User: The target is a tetratricopeptide repeat protein from Brachyspira.

Target sequence: CNLGQYEEAIKDYNKTMELDHNESSDVYNNRGIAKYNLGQHEEAIKDYNKAIELNPNESAAYNNRGAAKKKLGQYEDALKDCKNALELCPNDKLFKENIKNIQNQYGLR

Starting nanobody, numbered sequentially: EVQLQASGGGLVQAGGSLRLSCAASRSISRINLMGWYRQAPGKQRELVASILSNGDTIYPDSVKGRFAISRDNAENTVYLQMNSLKPEDTAVYYCNTQRDVTDQFWGQGTQVTVSS

Computed backbone of the complex, before any changes:
């Protein structure tokens, strides 16, 4: 998913700052994935939290945080994160599958 | 779909070095996370090195200071330099690409055997 582009003169400055935050968000998201791969799920969540703080539209960070929460048994919170990821990227079939898996396994809505 | 091919494995004496290569079938400049994993017989596959899109690297304590991951976007290749090798480093080594925790692509492995 890409952020939409709109021509707004007073938003050029804000757009530049948003792009800087997006690059920083990607770094934290990637660091979280590496920690997740090491089995450090709580530490991964801290990195995903920071990624989301820097870019609330980073759909991958929500999905990744959901996966880490699932590993920690936090299934309701994981489902919320996966739903947020899908809301930001409605056509992503991986996010849809993750939601279905959690819902079916734990009877959640 | 990216295809990955790992090479450079072999037999080496303890204390020796090897350099593994992982060639990608497509450009890796847009890949966010690449890594090397290893799996010894009867054990679970474990991460030994990750390189982030910004060039930062992450290692488990077991290889920190001995292994170094790097990437060459122009050659579409990721490398693993393994120094001060020990018999416990014996394993099949795999490279992968990853965009999130569930979106991974794996290469074929290459055998590294470290004799005492």
């Amino acid at each position: 998913c890409n952020l939409g582009q709109y021509e707004e003169a007073i938003k050029d400055y804000n757009k530049t700052m948003e792009l800087d935050h997006n690059e920083s968000s990607d770094v934290y998201n990637n660091r979280g994935i590496a920690k997740y791969n090491l089995g450090q799920h709580e530490e991964a969540i801290k990195d995903y939290n920071k990624a989301i703080e820097l870019n609330p539209n980073e759909s991958a960070a929500y999905n990744n945080r959901g996966a880490a929460k699932k590993k920690l048994g936090q299934y309701e919170d994981a489902l919320k994160d996966c739903k947020n990821a899908l809301e930001l990227c409605p056509n992503d079939k991986l996010f849809k599958e993750n939601i279905k898996n959690i819902q079916n396994q734990y009877g959640l809505r | 779909e990216v295809q990955l091919q790992a090479s450079g494995g072999g037999l080496v004496q303890a204390g020796g070095s090897l350099r593994l290569s992982c060639a990608a079938s497509r450009s890796i400049s847009r890949i966010n996370l690449m890594g090397w994993y290893r799996q010894a017989p009867g054990k679970q596959r474990e991460l030994v090195a990750s390189i982030l899109s910004n060039g930062d690297t992450i290692y488990p304590d077991s290889v920190k200071g001995r292994f170094a991951i790097s990437r060459d976007n122009a050659e579409n290749t990721v490398y693993l330099q393994m120094n001060s090798l020990k018999p416990e480093d014996t394993a099949v080594y795999y490279c992968n690409t990853q965009r999130d925790v569930t979106d991974q692509f794996w290469g074929q492995g290459t055998q590294v055997t470290v004799s005492s």

Advisor: All structures and binding effects here are computed predictions, not laboratory measurements.

User: The first candidate is S50D in the binder's CDR2, where serine grazes target A34. Would ordering it give me a better binder?

Advisor: No, a worse one is predicted, so the starting design remains the running best. The variant has no reliable pose; possibly a charged side chain is poorly tolerated beside that nonpolar alanine.

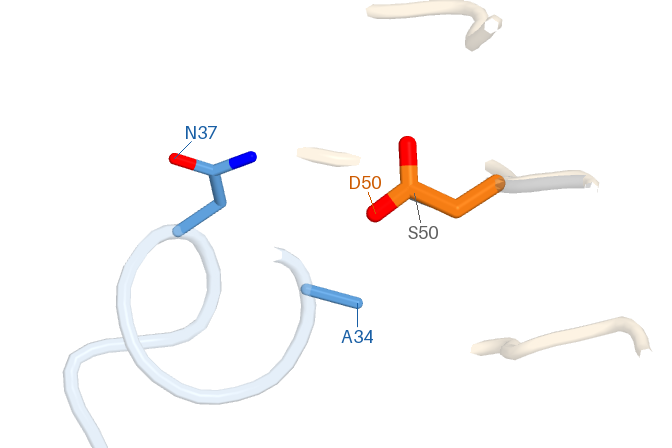
S50D, laid onto the earlier pose near target A34 and N37, with the old side chain gray, the new one orange and target residues blue. The close-ups each come from a single predicted structure, whose polar contacts are dashed; the discussion ignores those that don't recur across predictions.

User: D100 in CDR3 only brushes target I33, N63, N64 and L94. If the binder carried D100T, would binding get stronger?

Advisor: Yes, much stronger in the prediction, and this becomes the running best. T100 packs against target A60. In CDR1, binder I31 gains contacts with target D26 and N30, and binder L33 with N30. Replacing a charge with a small neutral group probably lets the binder settle closer.

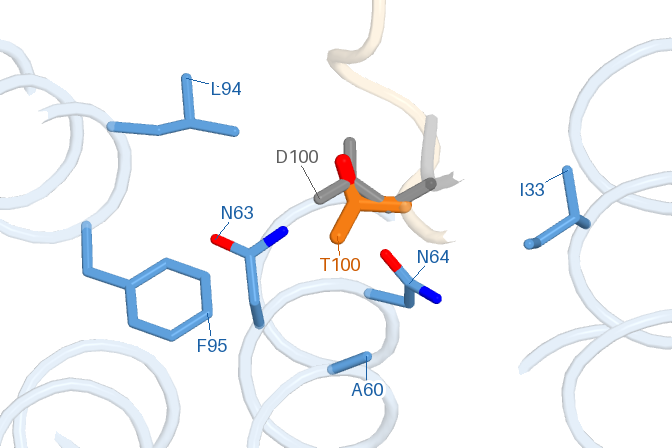
D100T with target I33, A60, N63, N64 and L94.

User: Binder I31 now rests on target D26 and makes a backbone hydrogen bond to N30. Is the binder improved by I31T?

Advisor: It appears not; predicted binding barely changes, so I31 stays. Threonine keeps both contacts, suggesting that a fully hydrophobic side chain is unnecessary here.

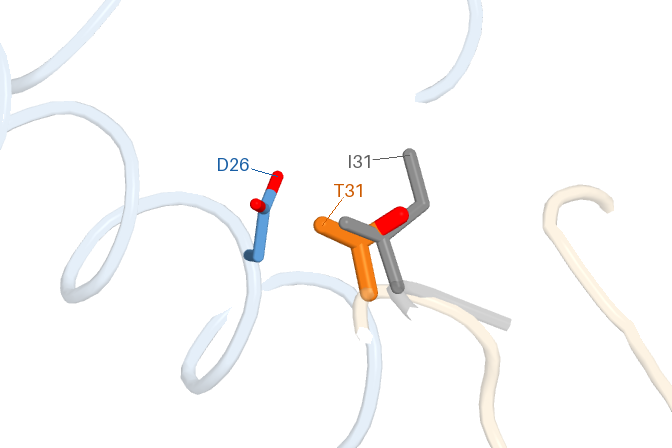
I31T beside target D26.

User: Binder L33, in CDR1, packs against target N30, I33 and A34. Would ordering L33N give me a better binder?

Advisor: No, a far worse one is predicted. Asparagine touches target N30 and hydrogen-bonds to its backbone, but loses I33 and A34. Binder S53 and R99 also lose backbone bonds to target N30 and N64. A polar amide seems a poor cover for this nonpolar patch.

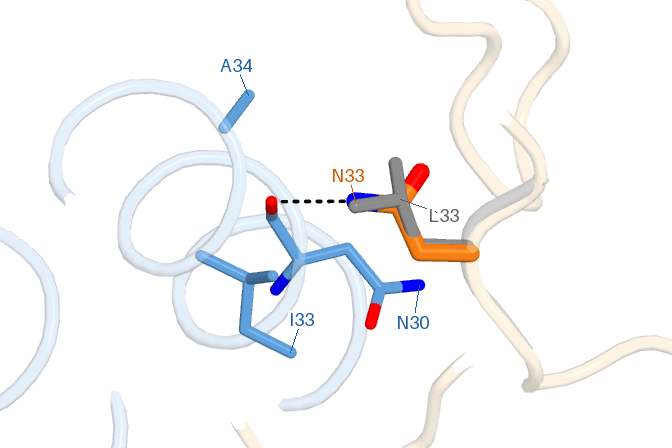
L33N with target N30, I33 and A34.

User: R99 in CDR3 forms salt bridges with target D26 and E58, and backbone hydrogen bonds to N29 and N64. With R99L, would binding get stronger?

Advisor: No, it is expected to stay about the same, so R99 remains. Leucine loses the salt bridges but keeps both backbone bonds, which suggests the charge contributes little.

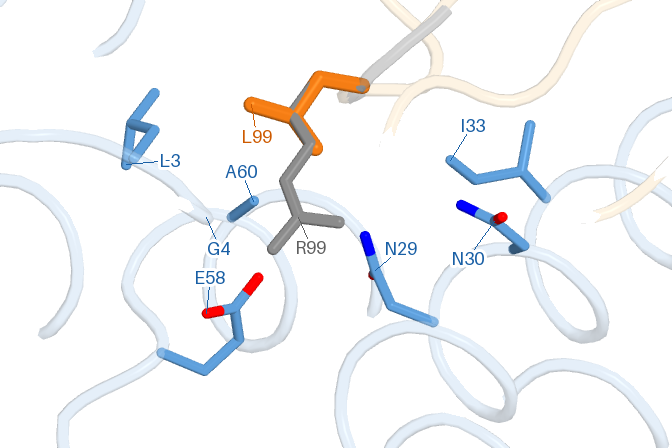
R99L with target N29, N30, E58 and A60.

User: I58 in CDR2 packs against target A34. Is the binder improved by I58F?

Advisor: It appears not; the prediction is about level, and I58 stays. The ring adds target R31 and L38, but binder I31 loses its contacts and framework Y37 stops packing on target N37. Gains and losses may cancel.

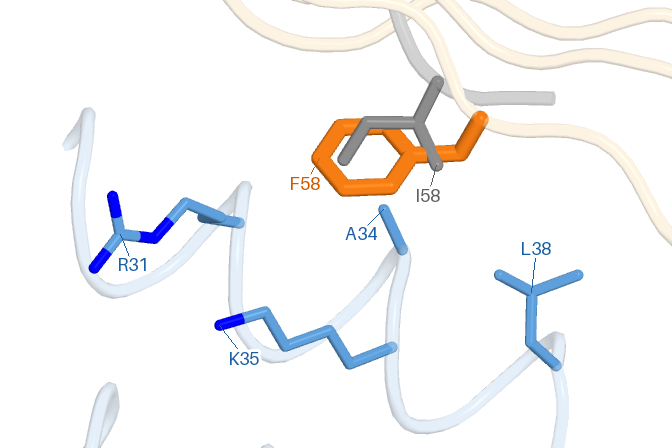
I58F with target R31, A34 and L38.

User: Q98 in CDR3 lies against target I33 and hydrogen-bonds to N37. Would ordering Q98L give me a better binder?

Advisor: No, the prediction is far worse, with no dependable pose. Leucine's side chain cannot hydrogen-bond, so the link to target N37 is probably an important anchor.

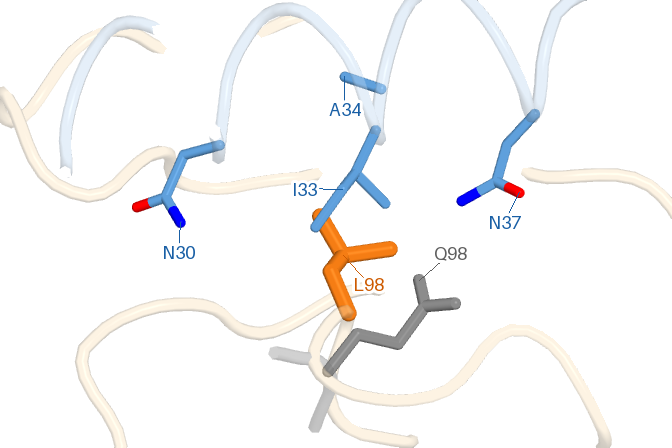
Q98L, laid onto the earlier pose near target I33 and N37.

User: Back at binder L33, which covers target N30, I33 and A34, would L33V make binding stronger?

Advisor: No, it is predicted to weaken. Valine keeps target N30 and I33 but misses A34, while binder I31 and S53 lose backbone bonds to N30. Being nonpolar seems insufficient without leucine's reach.

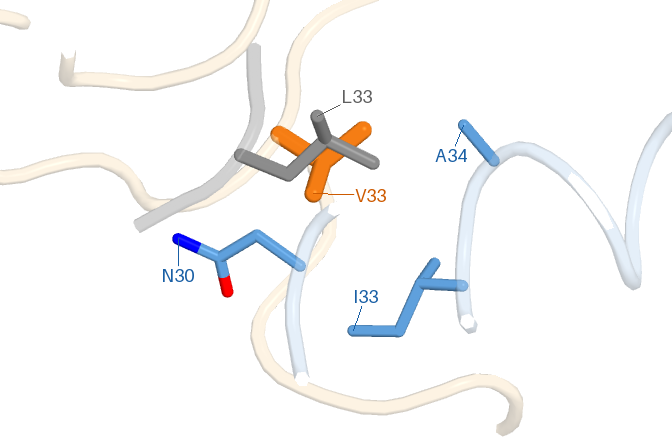
L33V with target N30, I33 and A34.

User: Is the binder improved by I31H, at the position touching target D26 and N30?

Advisor: It appears not; computed binding is about the same, so I31 stays. Histidine keeps both contacts and adds a hydrogen bond to target D26, while binder T102 gains one to target N63. Hydrogen bonds that compete with water may bring little net benefit.

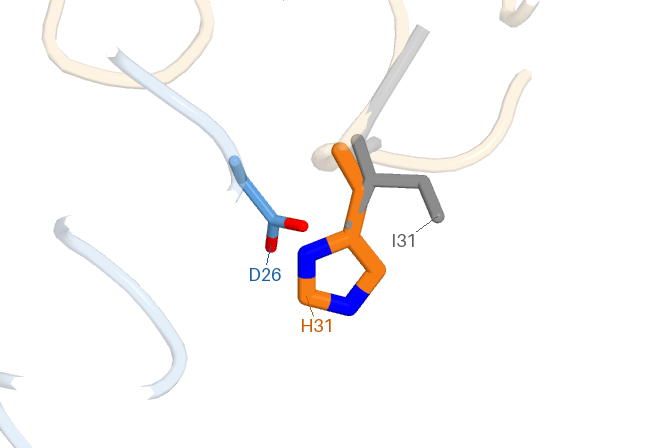
I31H beside target D26.

User: Would ordering L33W, replacing the binder leucine on target N30, I33 and A34, give me a better binder?

Advisor: No, a far worse one is predicted, and no convincing pose emerges. Tryptophan is probably too bulky. Together with asparagine and valine, it suggests this site selects for both size and nonpolar character.

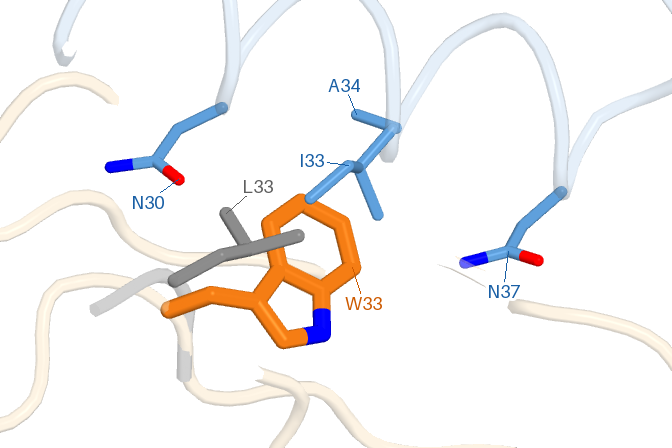
L33W with target N30, I33, A34 and N37.

User: If the binder carried I31M, replacing the isoleucine against target D26 and N30, would binding get stronger?

Advisor: No, it would weaken in the model. Methionine makes no stable contact, binder S53 loses its bonds to target N30, and binder L33 leaves target A34. This flexible side chain may seat the loop less well than isoleucine, threonine or histidine.

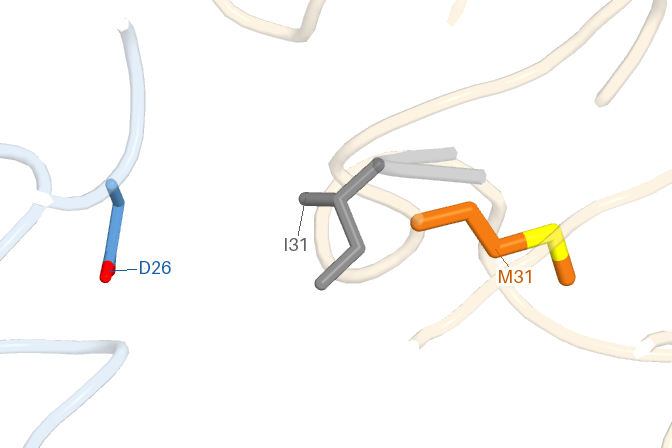
I31M near target D26.

User: Is the binder improved by I58L, where isoleucine meets target A34?

Advisor: It appears not; predicted binding worsens. Leucine keeps target A34 and adds L38, but binder R99 loses its backbone bond to target N64. The local contacts do not explain why leucine fares worse than phenylalanine.

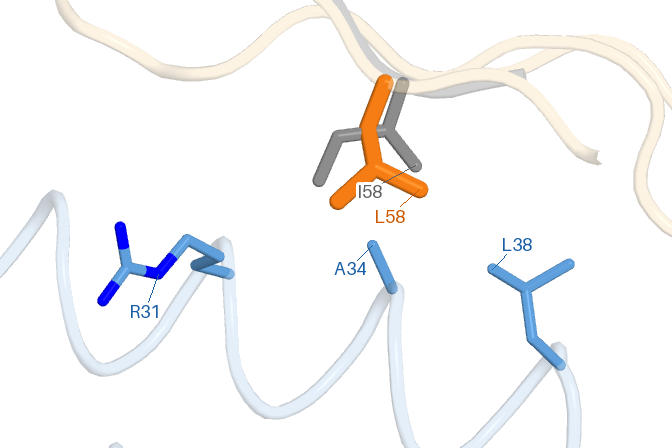
I58L with target R31, A34 and L38.

User: R30 in CDR1 has no steady target contact. Would ordering R30S give me a better binder?

Advisor: No, an equivalent one is predicted, so R30 stays. Serine makes no lasting contact either, so this position probably contributes little.

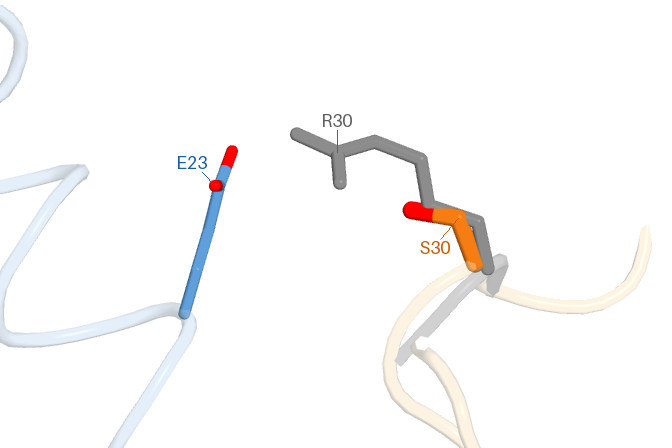
R30S near target E23.

User: T102 in CDR3 packs against target L94. If the binder carried T102N, would binding get stronger?

Advisor: Yes, it is predicted to get stronger, and the new running best carries both D100T and T102N. Asparagine keeps target L94 and adds a hydrogen bond to N63. Its longer amide side chain plausibly suits a spot with both polar and nonpolar neighbours.

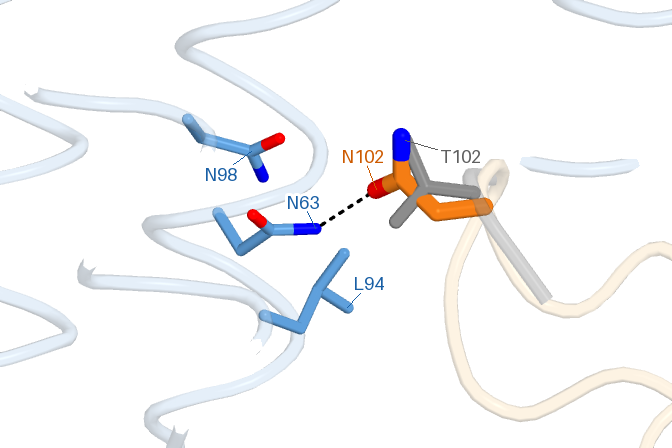
T102N with target N63, L94 and N98.

User: D56 in CDR2 makes no consistent target contact. Is the binder improved by D56N?

Advisor: It appears not; modelled binding worsens. Asparagine also stays out of steady contact. Binder N102 gains a hydrogen bond to target N98, and binder Y37 loses packing on target N37, but these distant shifts offer no clear explanation.

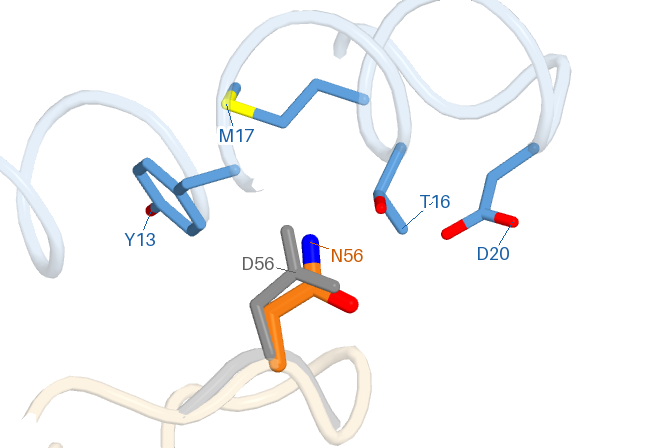
D56N, with the old binder laid onto the new pose and target Y13, T16, M17 and D20 drawn.

User: V101 in CDR3 packs against target I33, Y36 and N64, with a backbone hydrogen bond to N64. Would ordering V101I give me a better binder?

Advisor: No, a worse one is predicted. Isoleucine keeps all these contacts and adds target A67, so no lost contact explains it. The extra carbon may crowd a site that valine already fills.

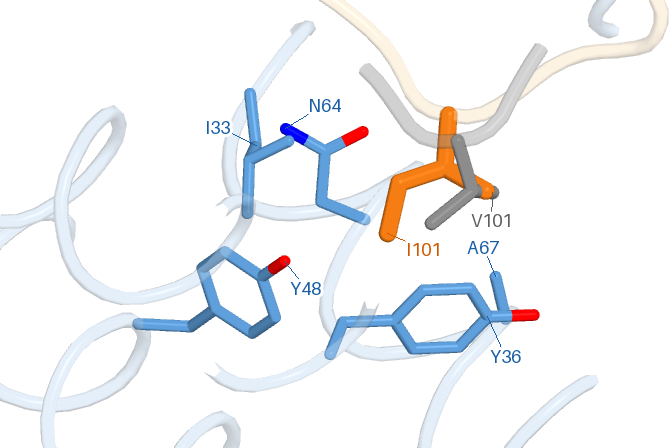
V101I with target I33, Y36, N64 and A67.

User: Which design is best overall?

Advisor: The one carrying D100T and T102N. It is predicted to bind far better than the start, with moderate confidence in its interface.

Final sequence: EVQLQASGGGLVQAGGSLRLSCAASRSISRINLMGWYRQAPGKQRELVASILSNGDTIYPDSVKGRFAISRDNAENTVYLQMNSLKPEDTAVYYCNTQRTVNDQFWGQGTQVTVSS

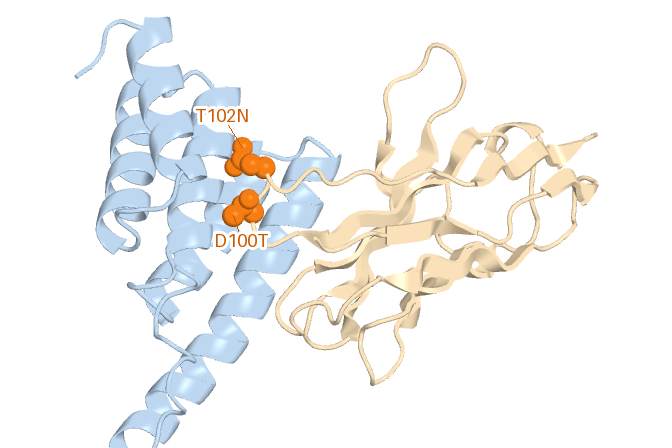
The final complex, with the target pale blue, the binder pale orange and the side chains changed by D100T and T102N as orange spheres.

User: What does this target want from a binder?

Advisor: The predictions favor close coverage of the target helix running from N30 to L38. That means leucine at binder 33 against target I33 and A34, and glutamine at binder 98 to hydrogen-bond with target N37. Framework Y37, L47 and P60 and CDR2 L52, S53 and I58 also contact this stretch, though among them only I58 is varied here.

In CDR3, the predictions favor a small neutral threonine at 100 by target A60, valine at 101 against target I33, Y36 and N64, and asparagine at 102 between target N63 and L94. Binder positions 30 and 99 tolerate losing their charge, 31 accepts threonine or histidine, and 58 accepts phenylalanine.

They disfavor aspartate at binder 50 or 100, a polar, shorter or much bulkier residue at 33, leucine at 58 or 98, methionine at 31, asparagine at 56 and isoleucine at 101. Extra contacts alone do not reliably improve predicted binding.